Client: The target is a histidine phosphatase family protein from Mesorhizobium.

Target sequence: MLARLTMIASGATQAMRKGRFPSDEGLEPRALDRAGALAVSLRRADRVWTSPALAARQTAEALGLEATVEPLLGEQDFGRWAGKGFEEVQAEDPEGMAAWFADADAAPHGGESLAAVARRGAALMERLAGESGHTIAVTHAVPIRAAMLHVLGAPLSSVWKIDIEPLSLTEFRSDGRRWVLHASGVVVAG

Starting minibinder: MSVDEMLYYIVFDPPESLLEAIRDEGYDDVLALVSRIFEASSSREEAFNYVIENAEELREKLAR

This is the structural model for those sequences.
């Protein structure tokens, strides 16, 4: 039994430009164009899943994919920080920001810690290891980084050493018992 | 590039990604400054705090 998983990072949003924690923003216009250009390079999949986030669903649509929403692929839940600027959060909750930088188990915002995102990603990958065929999953940078660390058996503190660009491809393969990172950071030239 | 974008990189990305983005946009004087911030900082938190504390000055440099 051979399983293949291609994770696609969602396209860029205005939250990145505005210095804000994500709050379900849509894709900026250039990201829509870039996703459309990527579509011609995608291999066929037996299953296509997407994060419930608007940007991920828009990315899947621009790729020409009919995707099923999978909640385990969602963006990290930032709780009461969602949509707030980094300067704003630092002013209101400096100890929370410090905890965010220092501790993968911290959830000072009341949402999900990095560790919680990593756990749900690992659960999804273990479920997929038992299914043959190719899955395409449109998701987000942090879930992808966490999946890579899970496969490598690396500590979650290494999440900030991995760069995942919008619309990049990360590929994993499994024989039903273990996952292997096959390719990472693949950006298709437009 | 804006201070808001710099902060996004510091919070969510490797520091090398910010330096590369600044270089690719041609902000050589900002690149030198930000490189020194990361060289002087012992952590992403320290770099974040420096940018926050100097945000107005950085905005002025980036606006030209």
């Amino acid at each position: 039994m051979l399983a293949r998983l291609t994770m696609i990072a969602s396209g860029a949003t205005q939250a990145m430009r505005k210095g804000r924690f994500p709050s379900d923003e849509g894709l900026e216009p250039r990201a829509l164009d870039r996703a459309g250009a990527l579509a011609v390079s995608l291999r066929r999949a037996d299953r296509v899943w997407t994060s419930p986030a608007l940007a991920a669903r828009q990315t899947a649509e621009a790729l020409g994919l009919e995707a099923t929403v999978e909640p385990l692929l969602g963006e990290q839940d930032f709780g009461r920080w969602a949509g707030k600027g980094f300067e704003e959060v630092q002013a209101e909750d400096p100890e929370g920001m410090a905890a965010w930088f220092a501790d993968a188990d911290a959830a000072p915002h009341g949402g999900e810690s990095l560790a919680a995102v990593a756990r749900r990603g690992a659960a999804l990958m273990e479920r997929l290891a038992g299914e043959s065929g190719h899955t395409i999953a449109v998701t987000h940078a942090v879930p992808i980084r966490a999946a890579m660390l899970h496969v490598l058996g690396a500590p979650l503190s290494s999440v900030w050493k991995i760069d995942i660009e919008p619309l990049s491809l990360t590929e994993f393969r499994s024989d039903g018992r273990r996952w292997v990172l096959h390719a990472s950071g693949v950006v298709v030239a437009g | 590039m804006s201070v808001d974008e710099m902060l996004y990189y510091i919070v969510f990305d490797p520091p090398e990604s910010l330096l590369e983005a600044i270089r690719d946009e041609g902000y050589d004087d900002v690149l030198a400054l930000v490189s020194r911030i990361f060289e002087a900082s012992s952590s992403r938190e320290e770099a974040f705090n420096y940018v926050i504390e100097n945000a107005e000055e950085l905005r002025e440099k980036l606006a030209r």

Consultant: All structures and binding effects here come from computation rather than measurement.

Client: The first trial changes binder phenylalanine 48 to isoleucine. The ring rests on target Phe86, Gln90, Met97 and Phe101. Would this mutation mature affinity?

Consultant: No, predicted affinity erodes sharply. The variant cannot be placed reliably on the target. Isoleucine probably lacks the breadth to cover this largely hydrophobic patch.

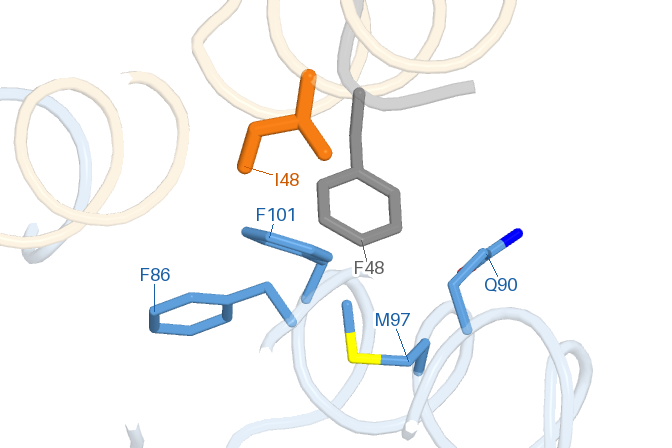
Phenylalanine 48 (gray) to isoleucine (orange), with target Phe86, Gln90, Met97 and Phe101 in blue. These views use one predicted model apiece and draw its polar contacts as dashes; the description keeps to bonds found in a majority of the models.

Client: Binder Arg44 lies against target Phe101 and Trp160. True or false: changing arginine 44 to valine leaves binding about equal?

Consultant: True, as predicted, so the starting design remains the current lead. Valine touches both rings too, suggesting that those contacts need no positive charge.

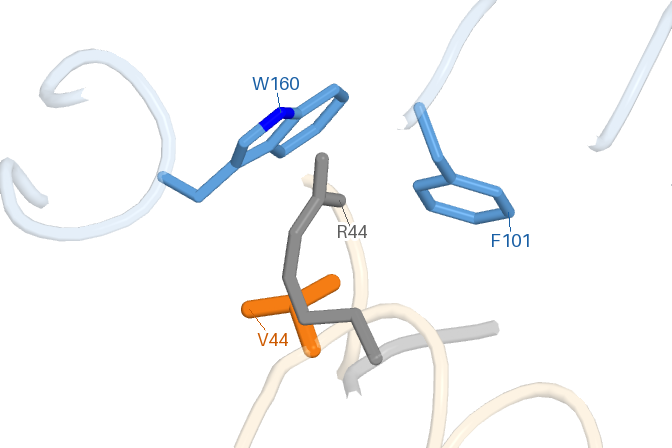
Arginine 44 to valine, beside target Phe101 and Trp160.

Client: Binder Asp4 touches target Lys18 and sits near the similarly charged Glu87. Does aspartate 4 to leucine make a stronger binder?

Consultant: No, it is predicted to be much weaker, with no dependable bound arrangement. Any relief from repulsion may be outweighed by putting a greasy side chain in polar surroundings.

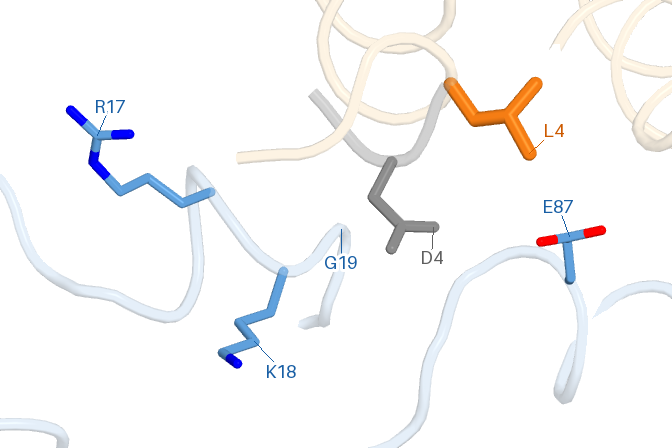
Aspartate 4 to leucine, overlaid on the earlier pose, with target Arg17, Lys18, Gly19 and Glu87.

Client: Would aspartate 4 to asparagine, beside the same target residues, mature affinity?

Consultant: No, computed affinity stays flat, and aspartate is kept. Asparagine touches target Gly19, Gly85 and Glu87 and hydrogen-bonds to the backbone of Phe86 and Glu87. Losses elsewhere, including binder Leu7's contact with target Glu87, may offset these gains.

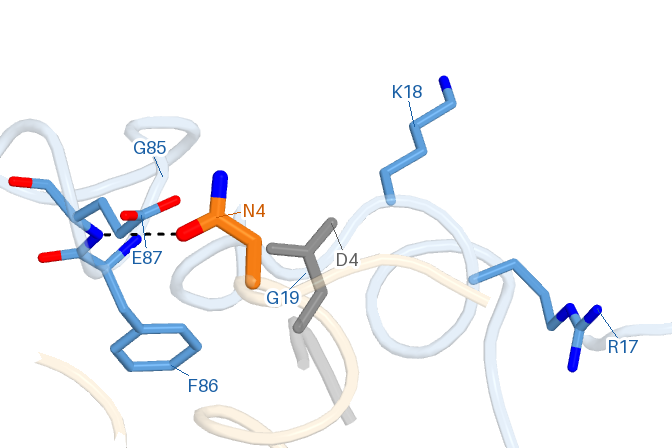
Aspartate 4 to asparagine, near target Gly19, Gly85, Phe86 and Glu87.

Client: Binder Ser2, just before the first helix, only grazes target Arg17. True or false: serine 2 to asparagine binds about as well as the current lead?

Consultant: True in the predictions, so serine stays. Asparagine hydrogen-bonds to the backbone of target Arg17, but a bond so near the binder's end may be worth little more than one to water.

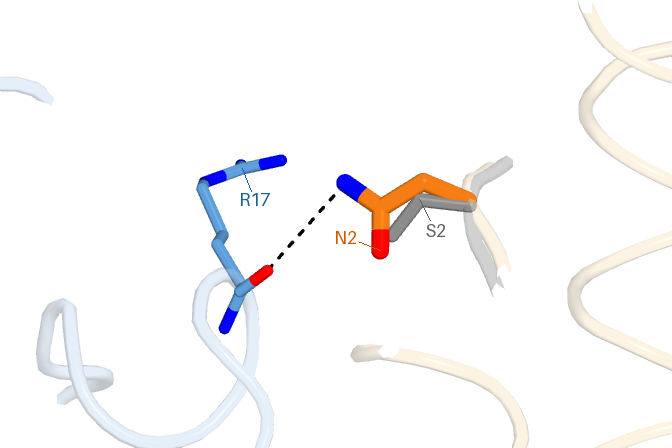
Serine 2 to asparagine, next to target Arg17.

Client: Binder Asp13, ending the first helix, forms a salt bridge with target Arg145 but lies near the negative Asp163. Is the aspartate 13 to valine variant a stronger binder?

Consultant: Yes, it is predicted to be much stronger and becomes the current lead. Valine rests on target Met16, and the binder shifts, bringing its Asp4 against target Gly19 and Gly85. Less repulsion, a hydrophobic contact and the new seating plausibly outweigh the lost salt bridge.

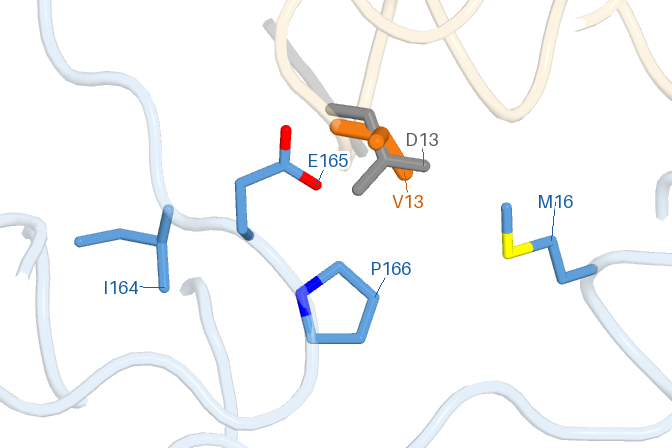
Aspartate 13 to valine, with the old binder overlaid on the new pose, near target Met16, Ile164, Glu165 and Pro166.

Client: Binder Phe38, in the third helix, has no consistent target contact. Would phenylalanine 38 to leucine count as affinity maturation?

Consultant: No, modelled affinity drops steeply. Leucine makes no consistent contact either, while binder Tyr8 loses target Ala15 and binder Tyr9 loses target Met16. The contacts give no clear explanation, though the ring may support the binder's own fold.

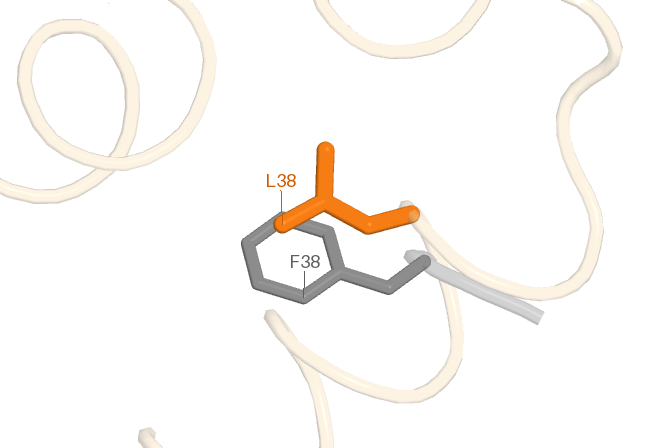
Phenylalanine 38 to leucine, with no target residue near enough to show.

Client: Binder Asp4 now touches target Gly19, Gly85 and Glu87 and hydrogen-bonds to the backbone of Phe86 and Glu87. True or false: aspartate 4 to threonine leaves binding about equal?

Consultant: False; predicted binding is far worse, and no trustworthy pose emerges. Threonine branches close to the backbone, and its hydroxyl probably cannot reproduce aspartate's hydrogen bonds.

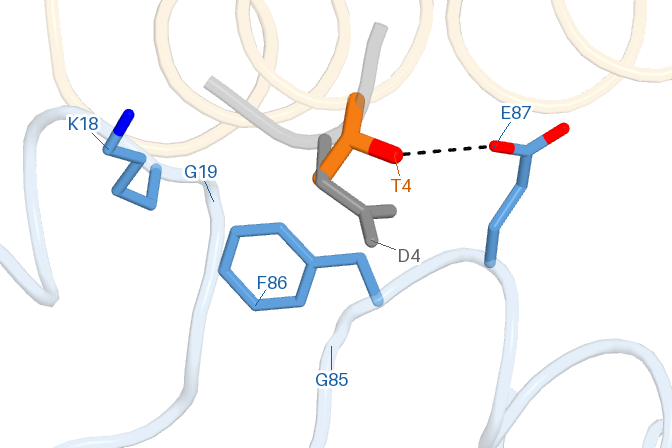
Aspartate 4 to threonine, among target Lys18, Gly19, Gly85, Phe86 and Glu87.

Client: With those same contacts at stake, does aspartate 4 to asparagine strengthen the current lead, which now carries Val13?

Consultant: No, it is computed to be much weaker. Asparagine keeps the backbone hydrogen bonds and loses target Gly85, which hardly explains so large a drop. Perhaps the shifted pose favors a charged acceptor for backbone NH groups. A mutation that is neutral in one design can be costly in a close relative.

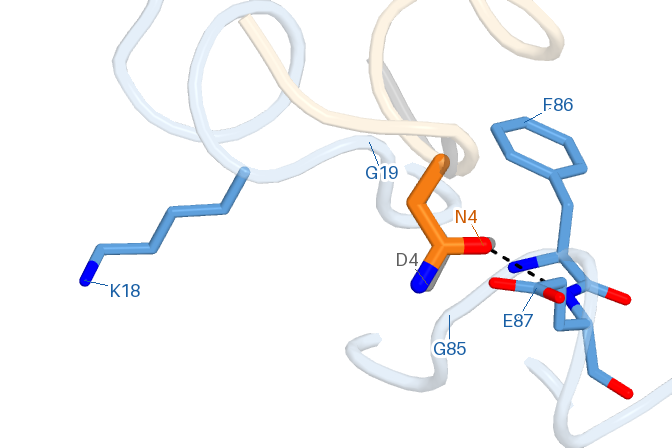
Aspartate 4 to asparagine, with target Lys18, Gly19, Gly85, Phe86 and Glu87.

Client: Binder Phe48, in the fourth helix, currently covers target Phe86, Met97 and Phe101. Would phenylalanine 48 to methionine mature affinity?

Consultant: No, predicted affinity falls a long way. Methionine reaches target Met97 and Phe101 but loses Phe86. A flexible chain seems a poor substitute for a flat ring among these aromatics.

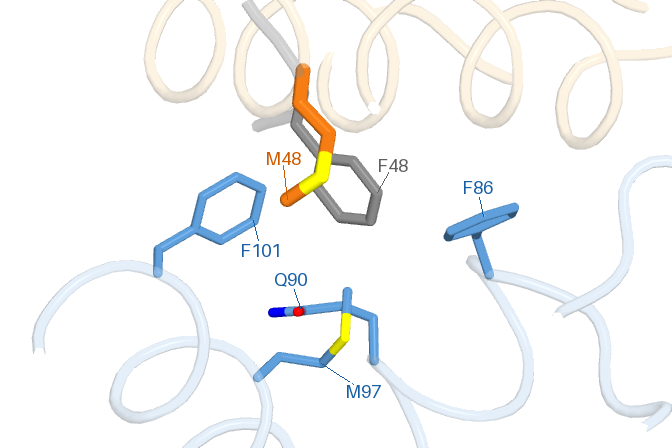
Phenylalanine 48 to methionine, facing target Phe86, Gln90, Met97 and Phe101.

Client: Binder Leu7, in the first helix, leans on target Phe86. True or false: leucine 7 to glycine binds about as well as the current lead?

Consultant: False; it is expected to bind far worse, and its placement is uncertain. Glycine removes the hydrophobic side chain and probably loosens the helix too.

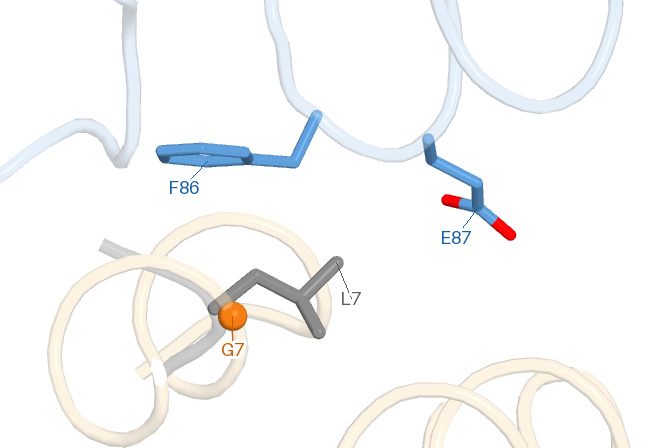
Leucine 7 to glycine, beside target Phe86 and Glu87.

Client: Binder Val11 touches target Trp100 and Trp160, and its backbone hydrogen-bonds to target Arg145. Is the valine 11 to methionine variant stronger?

Consultant: No, it is predicted to be weaker. Methionine keeps the hydrogen bond and target Trp160, but trades Trp100 for Phe86 and Phe101. Compact valine may fit this aromatic hollow better, with less flexibility to lose on binding.

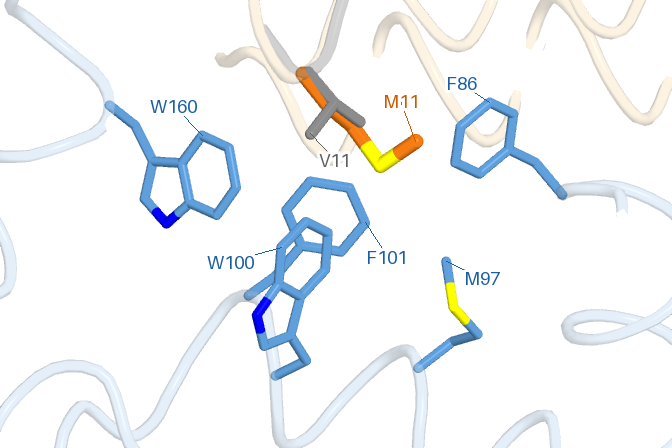
Valine 11 to methionine, among target Phe86, Met97, Trp100, Phe101 and Trp160.

Client: Would phenylalanine 48 to isoleucine mature affinity in the current lead, where the ring meets target Phe86, Met97 and Phe101?

Consultant: No, computed affinity again erodes badly. Isoleucine touches target Gln90 and Phe101, and the binder moves, drawing its Asp4 off target Gly19 and Gly85. The ring apparently helps seat the whole binder.

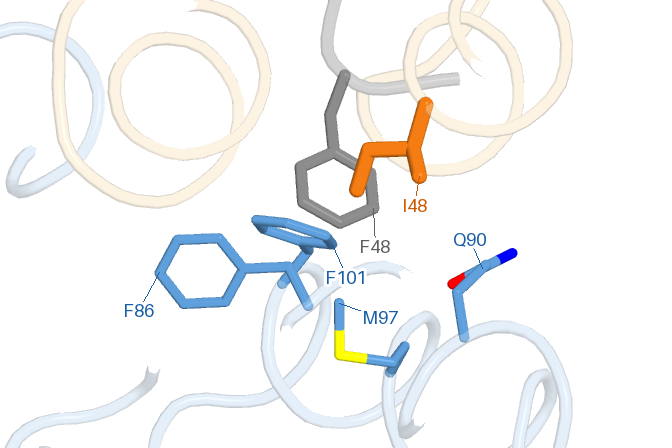
Phenylalanine 48 to isoleucine, opposite target Phe86, Gln90, Met97 and Phe101.

Client: Back at binder Leu7, against target Phe86, true or false: leucine 7 to glutamine leaves binding about equal?

Consultant: False; modelled binding is far worse, without a reliable pose. Glutamine suits helices, so this trial and the glycine one together suggest that leucine's hydrophobic bulk matters.

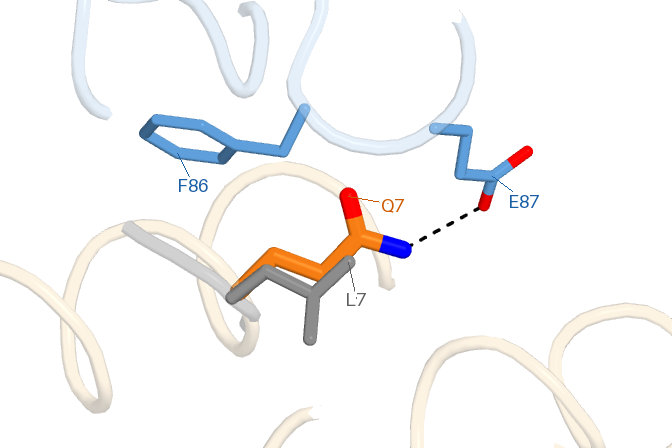
Leucine 7 to glutamine, near target Phe86 and Glu87.

Client: Binder Pro14, in the loop after the first helix, touches target Asp163, Ile164 and Glu165. Does proline 14 to serine give a stronger binder?

Consultant: Yes, it is predicted to be stronger and becomes the current lead. Serine stays against target Asp163 and hydrogen-bonds to Glu165, which proline cannot do as a donor. Binder Val11 also gains target Phe101, and binder Phe12 gains target Phe21 and Trp100. A freer loop may let the helix settle more snugly.

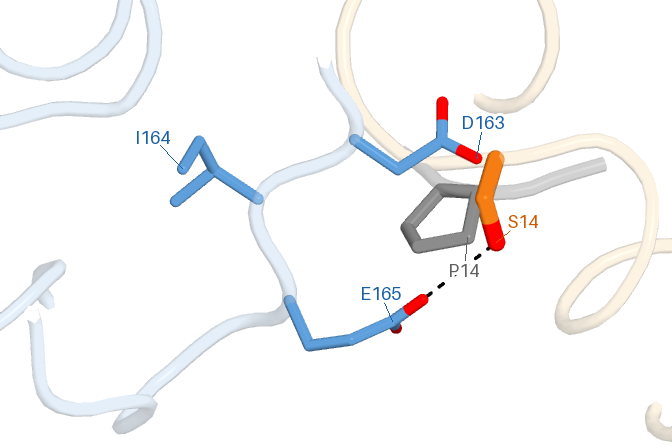
Proline 14 to serine, alongside target Asp163, Ile164 and Glu165.

Client: Binder Glu5, in the first helix, rests against target Arg17. Would glutamate 5 to threonine be an affinity-maturing mutation?

Consultant: No, predicted affinity is about level, so glutamate stays. Threonine hydrogen-bonds to the backbone of target Arg17, probably exchanging one modest interaction for another.

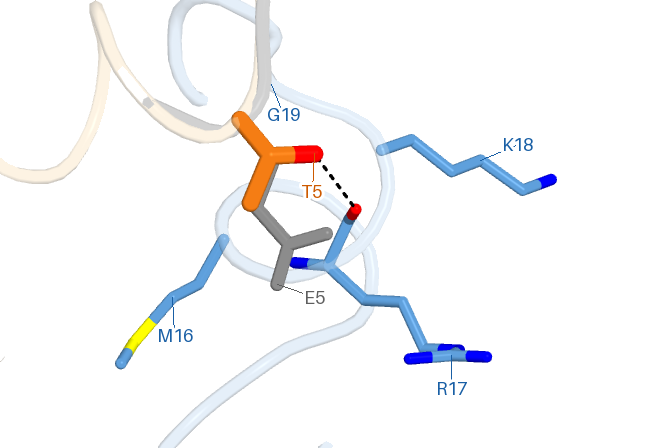
Glutamate 5 to threonine, by target Met16, Arg17, Lys18 and Gly19.

Client: Binder Tyr8, midway along that helix, lies across target Ala15, Met16 and Phe86. True or false: tyrosine 8 to leucine binds about as well as the current lead?

Consultant: False; it is predicted to bind far worse. Leucine touches target Met16, Gly19 and Phe86 but misses Ala15, and binder Tyr9 and Val13 both lose target Met16. The longer ring likely keeps this stretch of helix in position.

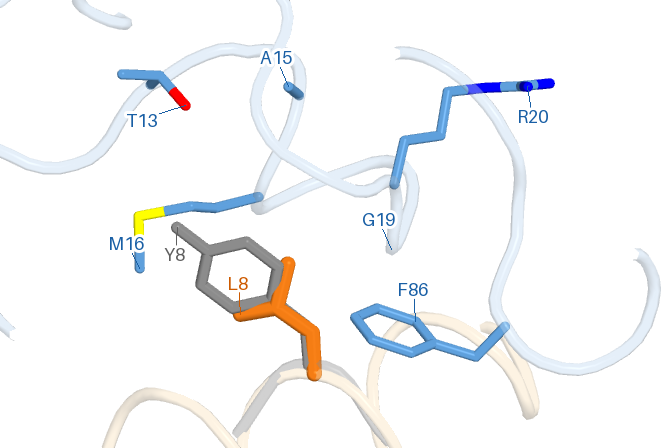
Tyrosine 8 to leucine, with target Ala15, Met16, Gly19 and Phe86.

Client: Which design is best overall?

Consultant: The one combining aspartate 13 to valine with proline 14 to serine, which is predicted to bind far better than the start and has a confidently modelled interface.

Its sequence is: MSVDEMLYYIVFVSPESLLEAIRDEGYDDVLALVSRIFEASSSREEAFNYVIENAEELREKLAR

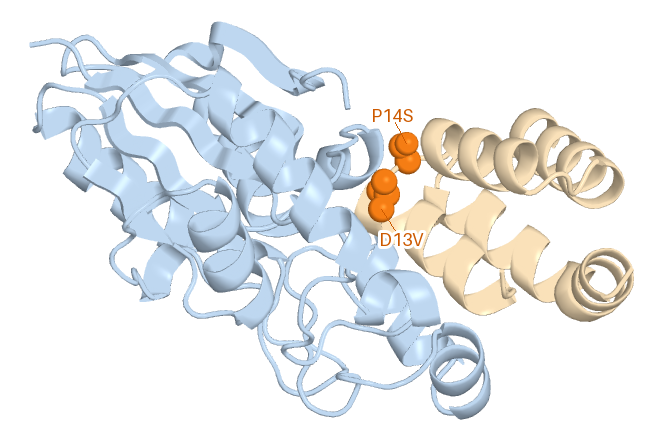
The final complex, with the target pale blue, the binder pale orange and the changed side chains, Val13 and Ser14, as orange spheres.

Client: What does this target want from a binder?

Consultant: The predictions favor well-fitted hydrophobic side chains around target Phe86, Trp100 and Phe101. On the binder, that means an aromatic ring at 48, leucine at 7, tyrosine at 8 and compact valine at 11. Binder Phe12 also lies among these aromatics, though no trial tests it.

At the edges, they favor binder Asp4 against the backbone of target Phe86 and Glu87, a nonpolar residue at 13 beside target Met16, and a small hydrogen-bond donor at 14 for target Glu165. Binder positions 2, 5 and 44 each tolerate the one substitution tried.

They disfavor aspartate at binder position 13 near target Asp163, replacing the rings at 8 and 48 with aliphatic chains, stripping hydrophobic bulk from 7, and substituting Asp4 once Val13 is present. They also favor keeping binder Phe38, even though it lies outside the interface.